A tyrosine, set among leucines and arginines on a helix, marks this site on the TetR C-terminal domain-containing protein (Proteobacteria type) from Sorangium. Every structure and outcome here is a computed prediction, with no experiment behind it.

The target: MSLMIRLVGYLARETERGRLDVAKPERAARQLIALLSAEAQDVSVYGTLPLAPSQIDAIVDENLEMFLRAYGARPKPPVSPRATRRGKKKQAGA

The starting minibinder, 83 residues long: EEEEEEEVEELIASAFRLASRISGDDDGDDPVEDLAELMKALLRLASNGGSPPAYKKVKEQAKKHGFSSSEAYELIKFMKLFA

A model of the two together, with the target as the first chain:
Amino acid sequence: MSLMIRLVGYLARETERGRLDVAKPERAARQLIALLSAEAQDVSVYGTLPLAPSQIDAIVDENLEMFLRAYGARPKPPVSPRATRRGKKKQAGA
Amino acid sequence: EEEEEEEVEELIASAFRLASRISGDDDGDDPVEDLAELMKALLRLASNGGSPPAYKKVKEQAKKHGFSSSEAYELIKFMKLFA
Repeated sequence: MSLMIRLVGYLARETERGRLDVAKPERAARQLIALLSAEAQDVSVYGTLPLAPSQIDAIVDENLEMFLRAYGARPKPPVSPRATRRGKKKQAGA
Repeated sequence: EEEEEEEVEELIASAFRLASRISGDDDGDDPVEDLAELMKALLRLASNGGSPPAYKKVKEQAKKHGFSSSEAYELIKFMKLFA
């Protein structure tokens, strides 16, 4: 089983769980790889400079969060409670 | 020098282990974190050894950890994407 197939399986499984809404997991997997490699090449000046551990962490965490936000209905940053975010709307009567 | 080689081998082993976890690991997990750790391992490999000697180490580590030649080639392809 290839690494790409493993990534595709991850995206399909998260879609089944309702965390993502990925219609084409293979395409989305390629998009994720493209996101990471584009910034990694930019930051490393196409391999001229090694990536520091903190740069690697930032590249992955930030692009992965953007990717998952684009494909998912997962909770947004915690700072943005909507009017209904009070989380108690209907529960008071139930 | 020899410490660098050991670090690369550990990164390769970690990448294979993480790839296995994201594909079918049902053991109470954090799939997003496993995916993030896999991508970090791939970037470290590309930054540390996106050269032919590192590709040989990938093939060697794949055999040591029971991974197929096709899995080794796929890891090399990921490393090339980041290099």

At the outset, the binder's second helix runs from the target's Y10 across L36, V60 and I56, while its fourth lies against the target's L3 and I33.

## Positions 22 and 32

What happens if the binder swaps I to M at position 22 and V to A at 32? Predicted binding is essentially unchanged. In the first helix, M22 gives up a backbone hydrogen bond to the target's R13 and settles against its L7 and Y10. In the second, the smaller A32 only grazes the target's L68. Gain and loss may cancel, and the starting design stays.

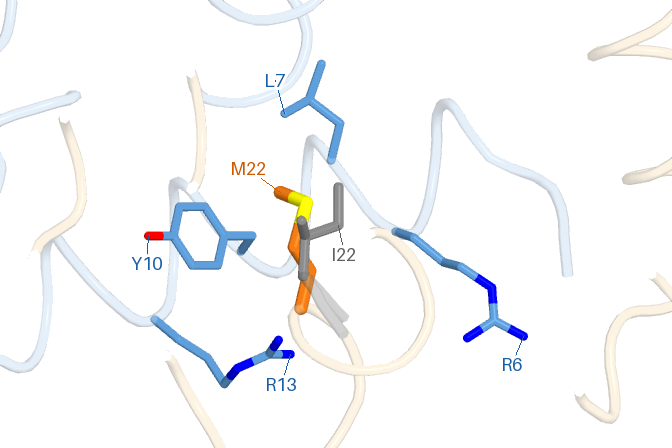
I to M at binder position 22, near target R6, L7, Y10 and R13, with the old side chain gray, the new orange and the target's residues blue. These views use one predicted model apiece and draw its polar contacts as dashes; the description keeps to bonds found in a majority of the models.

## Positions 29, 34 and 40

What about D to T at position 29, D to L at 34 and K to R at 40? Predicted binding is improved. Neither aspartate held the target; now T29, in a loop, brushes the target's Y10, and L34 rests against it. Leucine plausibly suits an aromatic ring better than a carboxylate does. R40 keeps lysine's salt bridge to the target's D57, though not its other contacts. No swap earns sole credit, and all three carry forward.

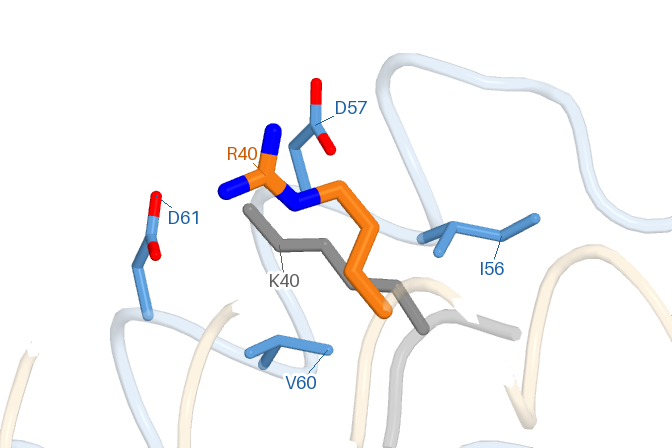
K to R at position 40, with target I56, D57, V60 and D61.

## Positions 19 and 83

How do A to V at position 19 and A to Q at 83 fare? The pair is predicted to be beneficial. Where alanine hardly reached the target's L3, the larger V19 meets it, perhaps filling a hydrophobic gap. The terminal Q83, like the alanine before it, only skims the target near Q41. Both swaps join the best design so far.

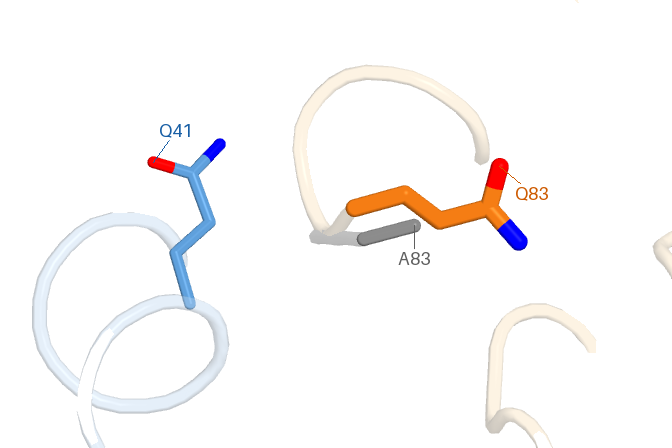
A to Q at position 83, with target Q41.

## Positions 22, 30 and 39

Suppose we swap I to M at position 22, D to S at 30 and M to A at 39? Predicted binding is reduced. M22 trades the target's R6 for L7, and S30 makes a faint new contact with its Y10. Mid-helix, A39 still meets the target's L36 and V60 but loses I33, so the shorter side chain may leave a hollow. The swaps are dropped.

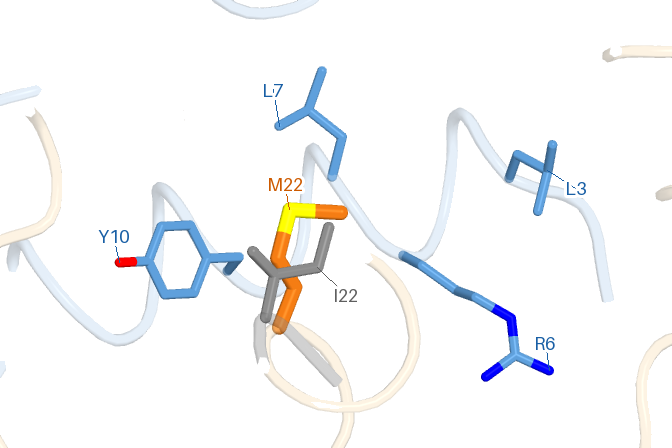
I to M at position 22, with target L3, R6, L7 and Y10.

## Positions 23, 35 and 82

What follows from S to N at position 23, L to W at 35 and F to L at 82? Predicted binding falls sharply, and the binder shifts on the target. N23 loses serine's hydrogen bond to the target's R6. W35 exchanges the target's F67 for L7, and L82 lets go of its L36 and S37. Tryptophan may be too bulky here, though the shift blurs the cause.

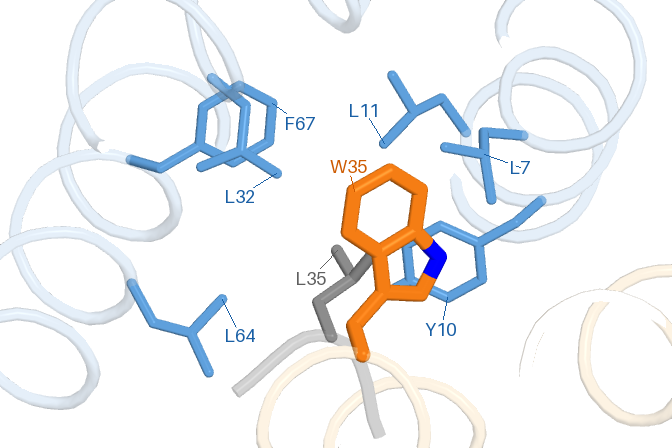
L to W at position 35, with target L7, Y10, L64 and F67.

## Positions 42, 48 and 67

And L to F at position 42, N to D at 48 and F to I at 67? This step is predicted to be strongly deleterious. F42 nearly loses the target's L3, and the binder's I67 scarcely reaches the target's R6, where phenylalanine had lain. Position 48 stays off the target. All the hydrophobic character remains, so shape probably matters.

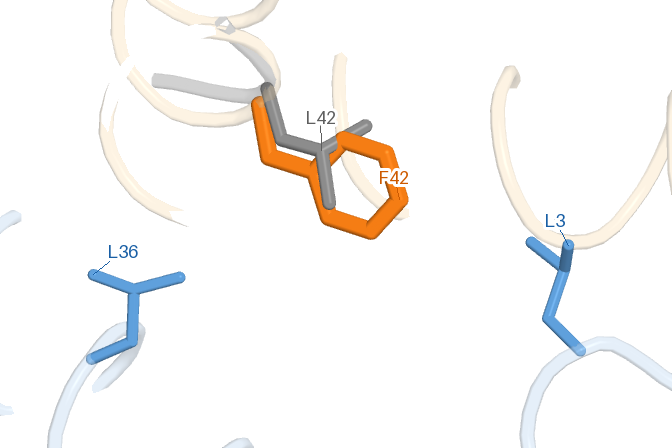
L to F at position 42, with target L3 and L36.

## Positions 8 and 27

What comes of V to T at position 8 and D to T at 27? Predicted binding is reduced. Position 8 remains away from the interface, while the previously unengaged loop position 27 gains backbone hydrogen bonds to the target's R17 and R19. Elsewhere, the binder's V19 and I22 lose the target's L3 and R6, which may outweigh those bonds.

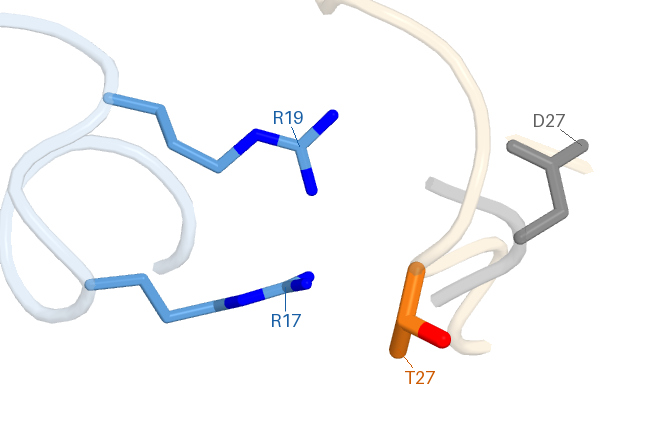
D to T at position 27, with target R17 and R19.

## Positions 27 and 59

What if D to T at position 27 comes with K to R at 59? This pairing is also predicted to be deleterious. T27 makes a backbone hydrogen bond to the target's R19, position 59 stays clear of the target, and the same first-helix contacts vanish. Suspicion falls on the shared swap, which removes a negative charge near arginines, but it is never tested alone.

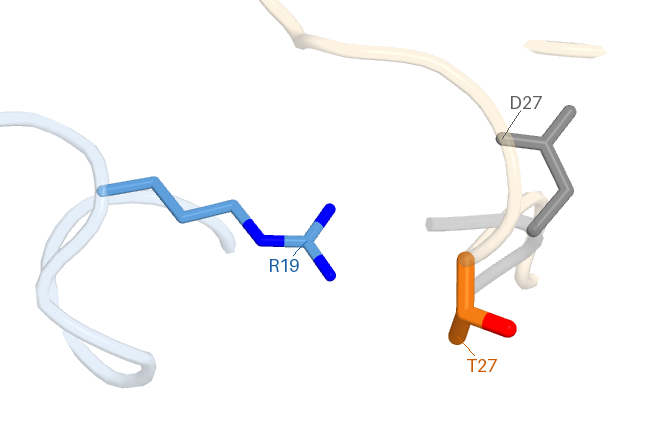
D to T at position 27, with target R19.

## Positions 25 and 47

How does the binder take D to G at position 25 and S to A at 47? Predicted binding is greatly reduced. Neither residue at 25 engages the target. Serine sat against the target's L51, which A47 only grazes, and the binder's L42 and F78 both lose the target's L3. The local changes alone hardly explain so large a drop.

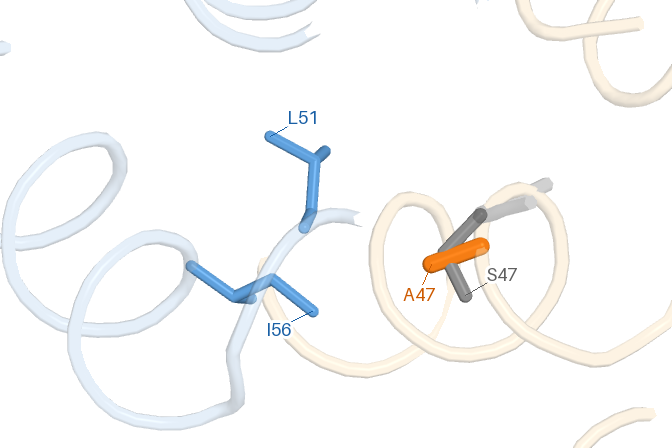
S to A at position 47, with target L51 and I56.

## Positions 35, 43 and 47

What do L to F at position 35, L to F at 43 and S to E at 47 bring? They are predicted to be highly deleterious. F43 spreads from the target's I56 onto L36, A40, I59 and V60, and E47 keeps its L51. But F35 leaves the target's Y10 and F67 for nearby leucines, and the binder's D26 loses its salt bridge to the target's R19. The rings may win their contacts by displacing others.

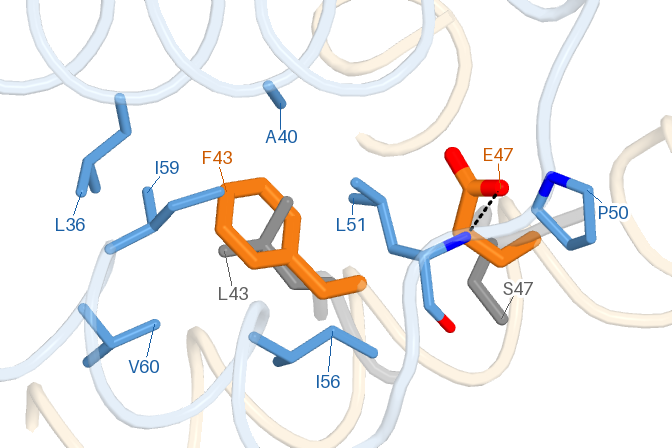
L to F at position 43 and S to E at 47, with target L36, L51, I56 and V60.

## Positions 25 and 26

What about D to G at position 25 with D to E at 26? Predicted binding goes down. G25 gains a backbone hydrogen bond to the target's R17. D26 had lain against R17 and formed a salt bridge with the target's R19, despite the like charge of its E14 nearby; E26 merely brushes R17. Keeping the charge is apparently not enough to keep the bridge.

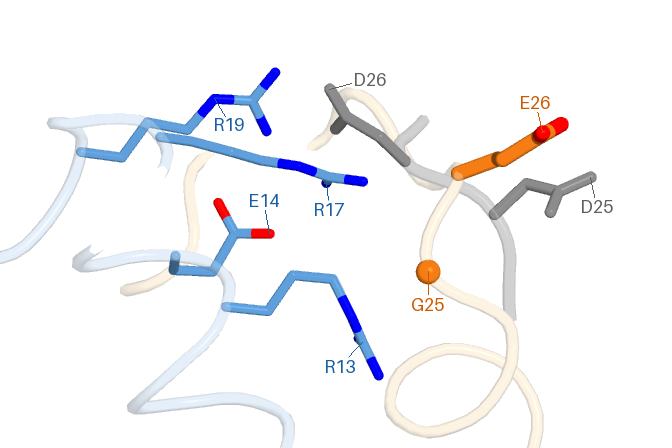
D to E at position 26 and D to G at 25, with target E14, R17 and R19.

## Positions 34 and 42

Where do L to I at position 34 and L to W at 42 lead? Predicted binding is reduced. I34 preserves the contact with the target's Y10, but W42 moves from its L3 to I33, and the binder's F78 loses the target's L3 and M4. As with phenylalanine, a ring at 42 seems to disturb the fit around L3.

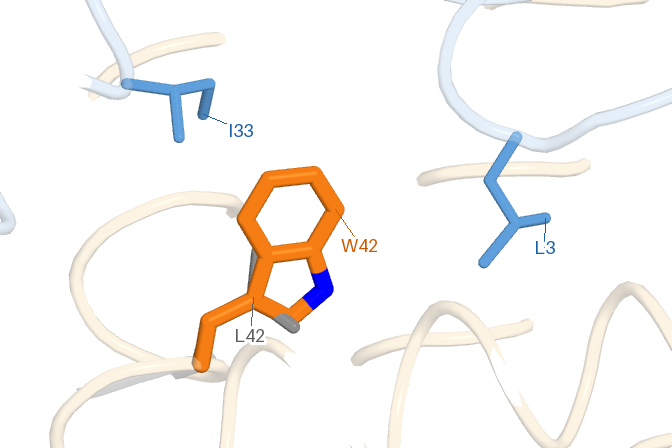
L to W at position 42, with target L3 and I33.

## Positions 26, 36 and 78

Suppose we swap D to R at position 26, A to E at 36 and F to I at 78? The predicted loss is large. R26 abandons the target's R17 and R19, as like charges might. E36 reaches the target's L64 but brings a negative charge beside its D61. I78 keeps none of phenylalanine's contacts with the target's L3, M4 and I33. Any of these could contribute.

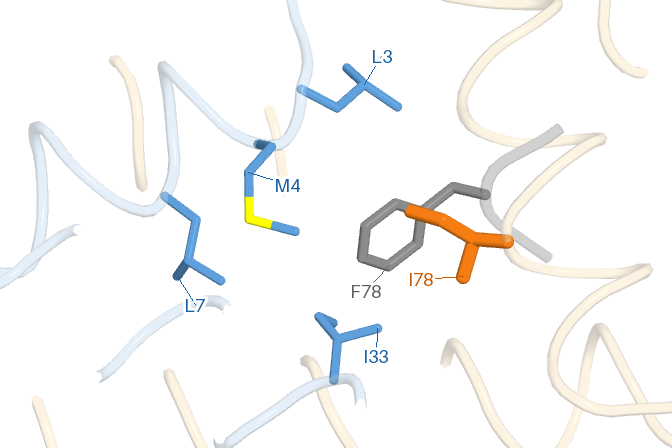
F to I at position 78, with target L3, M4, L7 and I33.

## Positions 24, 34 and 40

What happens with G to P at position 24, L to F at 34 and R to N at 40? Predicted binding is much reduced. P24 gains a backbone hydrogen bond to the target's R17, and F34 stays on its Y10. In the best design so far, R40 forms salt bridges with the target's D57 and D61; short, neutral N40 offers just a hydrogen bond to D57. The lost charge is a likely cost.

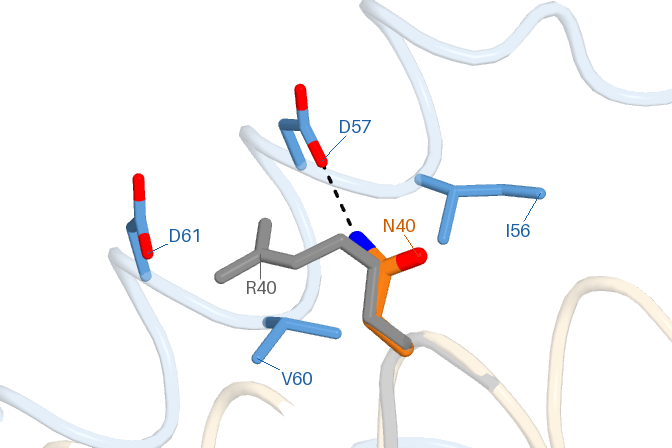
R to N at position 40, with target D57, V60 and D61.

## Positions 34 and 38

How does L to A at both positions 34 and 38 turn out? It is predicted to be severely deleterious. A34 retains only a slight touch on the target's Y10. Position 38 meets the target in neither form, so its leucine may instead support the binder's own fold.

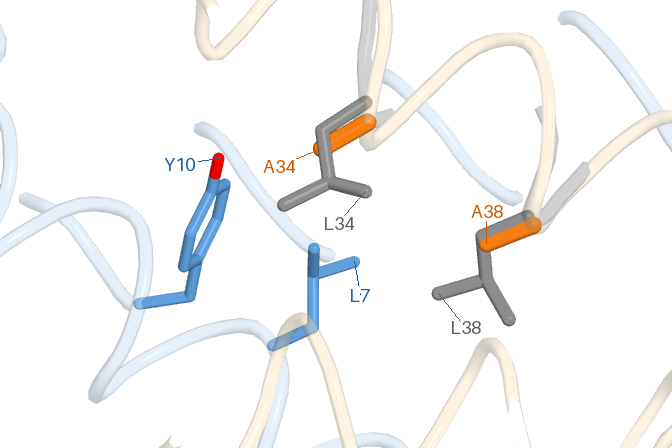
L to A at positions 34 and 38, with target L7 and Y10.

## Positions 36, 40 and 43

And A to K at position 36, R to E at 40 and L to F at 43? Predicted binding drops steeply. K36 gains a salt bridge to the target's D61, and F43 extends from its I56 to L36, E39 and L51. E40, however, replaces two salt bridges with a like charge beside the target's D57, a repulsion the gains may be unable to offset.

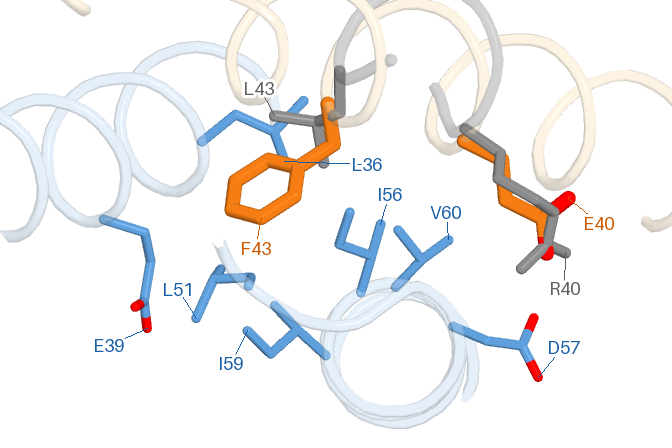
L to F at position 43 and R to E at 40, with target L36, L51, I56 and D57.

## What the target wants

The best design overall comes from the third step and carries V19, T29, L34, R40 and Q83. Its modelled interface is confident, and its predicted binding is greatly improved over the start.

Its sequence: EEEEEEEVEELIASAFRLVSRISGDDDGTDPVELLAELMRALLRLASNGGSPPAYKKVKEQAKKHGFSSSEAYELIKFMKLFQ

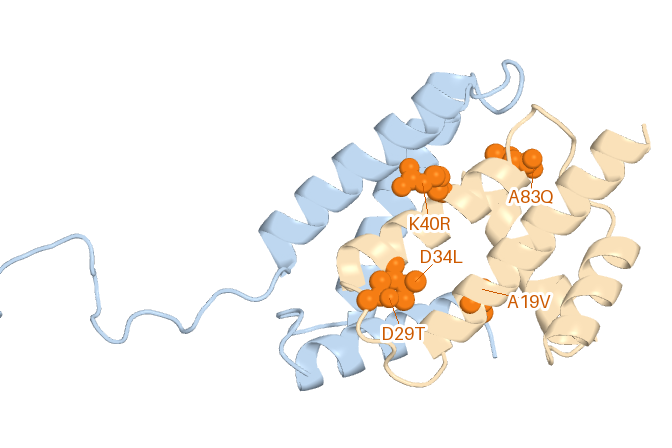
The whole final complex, target pale blue and binder pale orange, with side chains that differ from the start as orange spheres.

Because swaps always come in groups, each preference is an inference. The predictions favor leucines at binder positions 34 and 35 against the target's Y10, and V19, L42 and F78 around its L3. They favor M39 and F82 on the target's L36, L43 on its I56, and a small serine at 47 beside its L51.

Among polar contacts, they favor a long, positive side chain at binder position 40 facing the target's D57 and D61, aspartate at 26 near its R17 and R19, and S23 and E71 paired with its R6.

They weigh against aromatic rings at binder positions 35, 42 and 43, smaller side chains at 34, 39 and 78, and charges that match the target's nearby, especially acids at 36 and 40.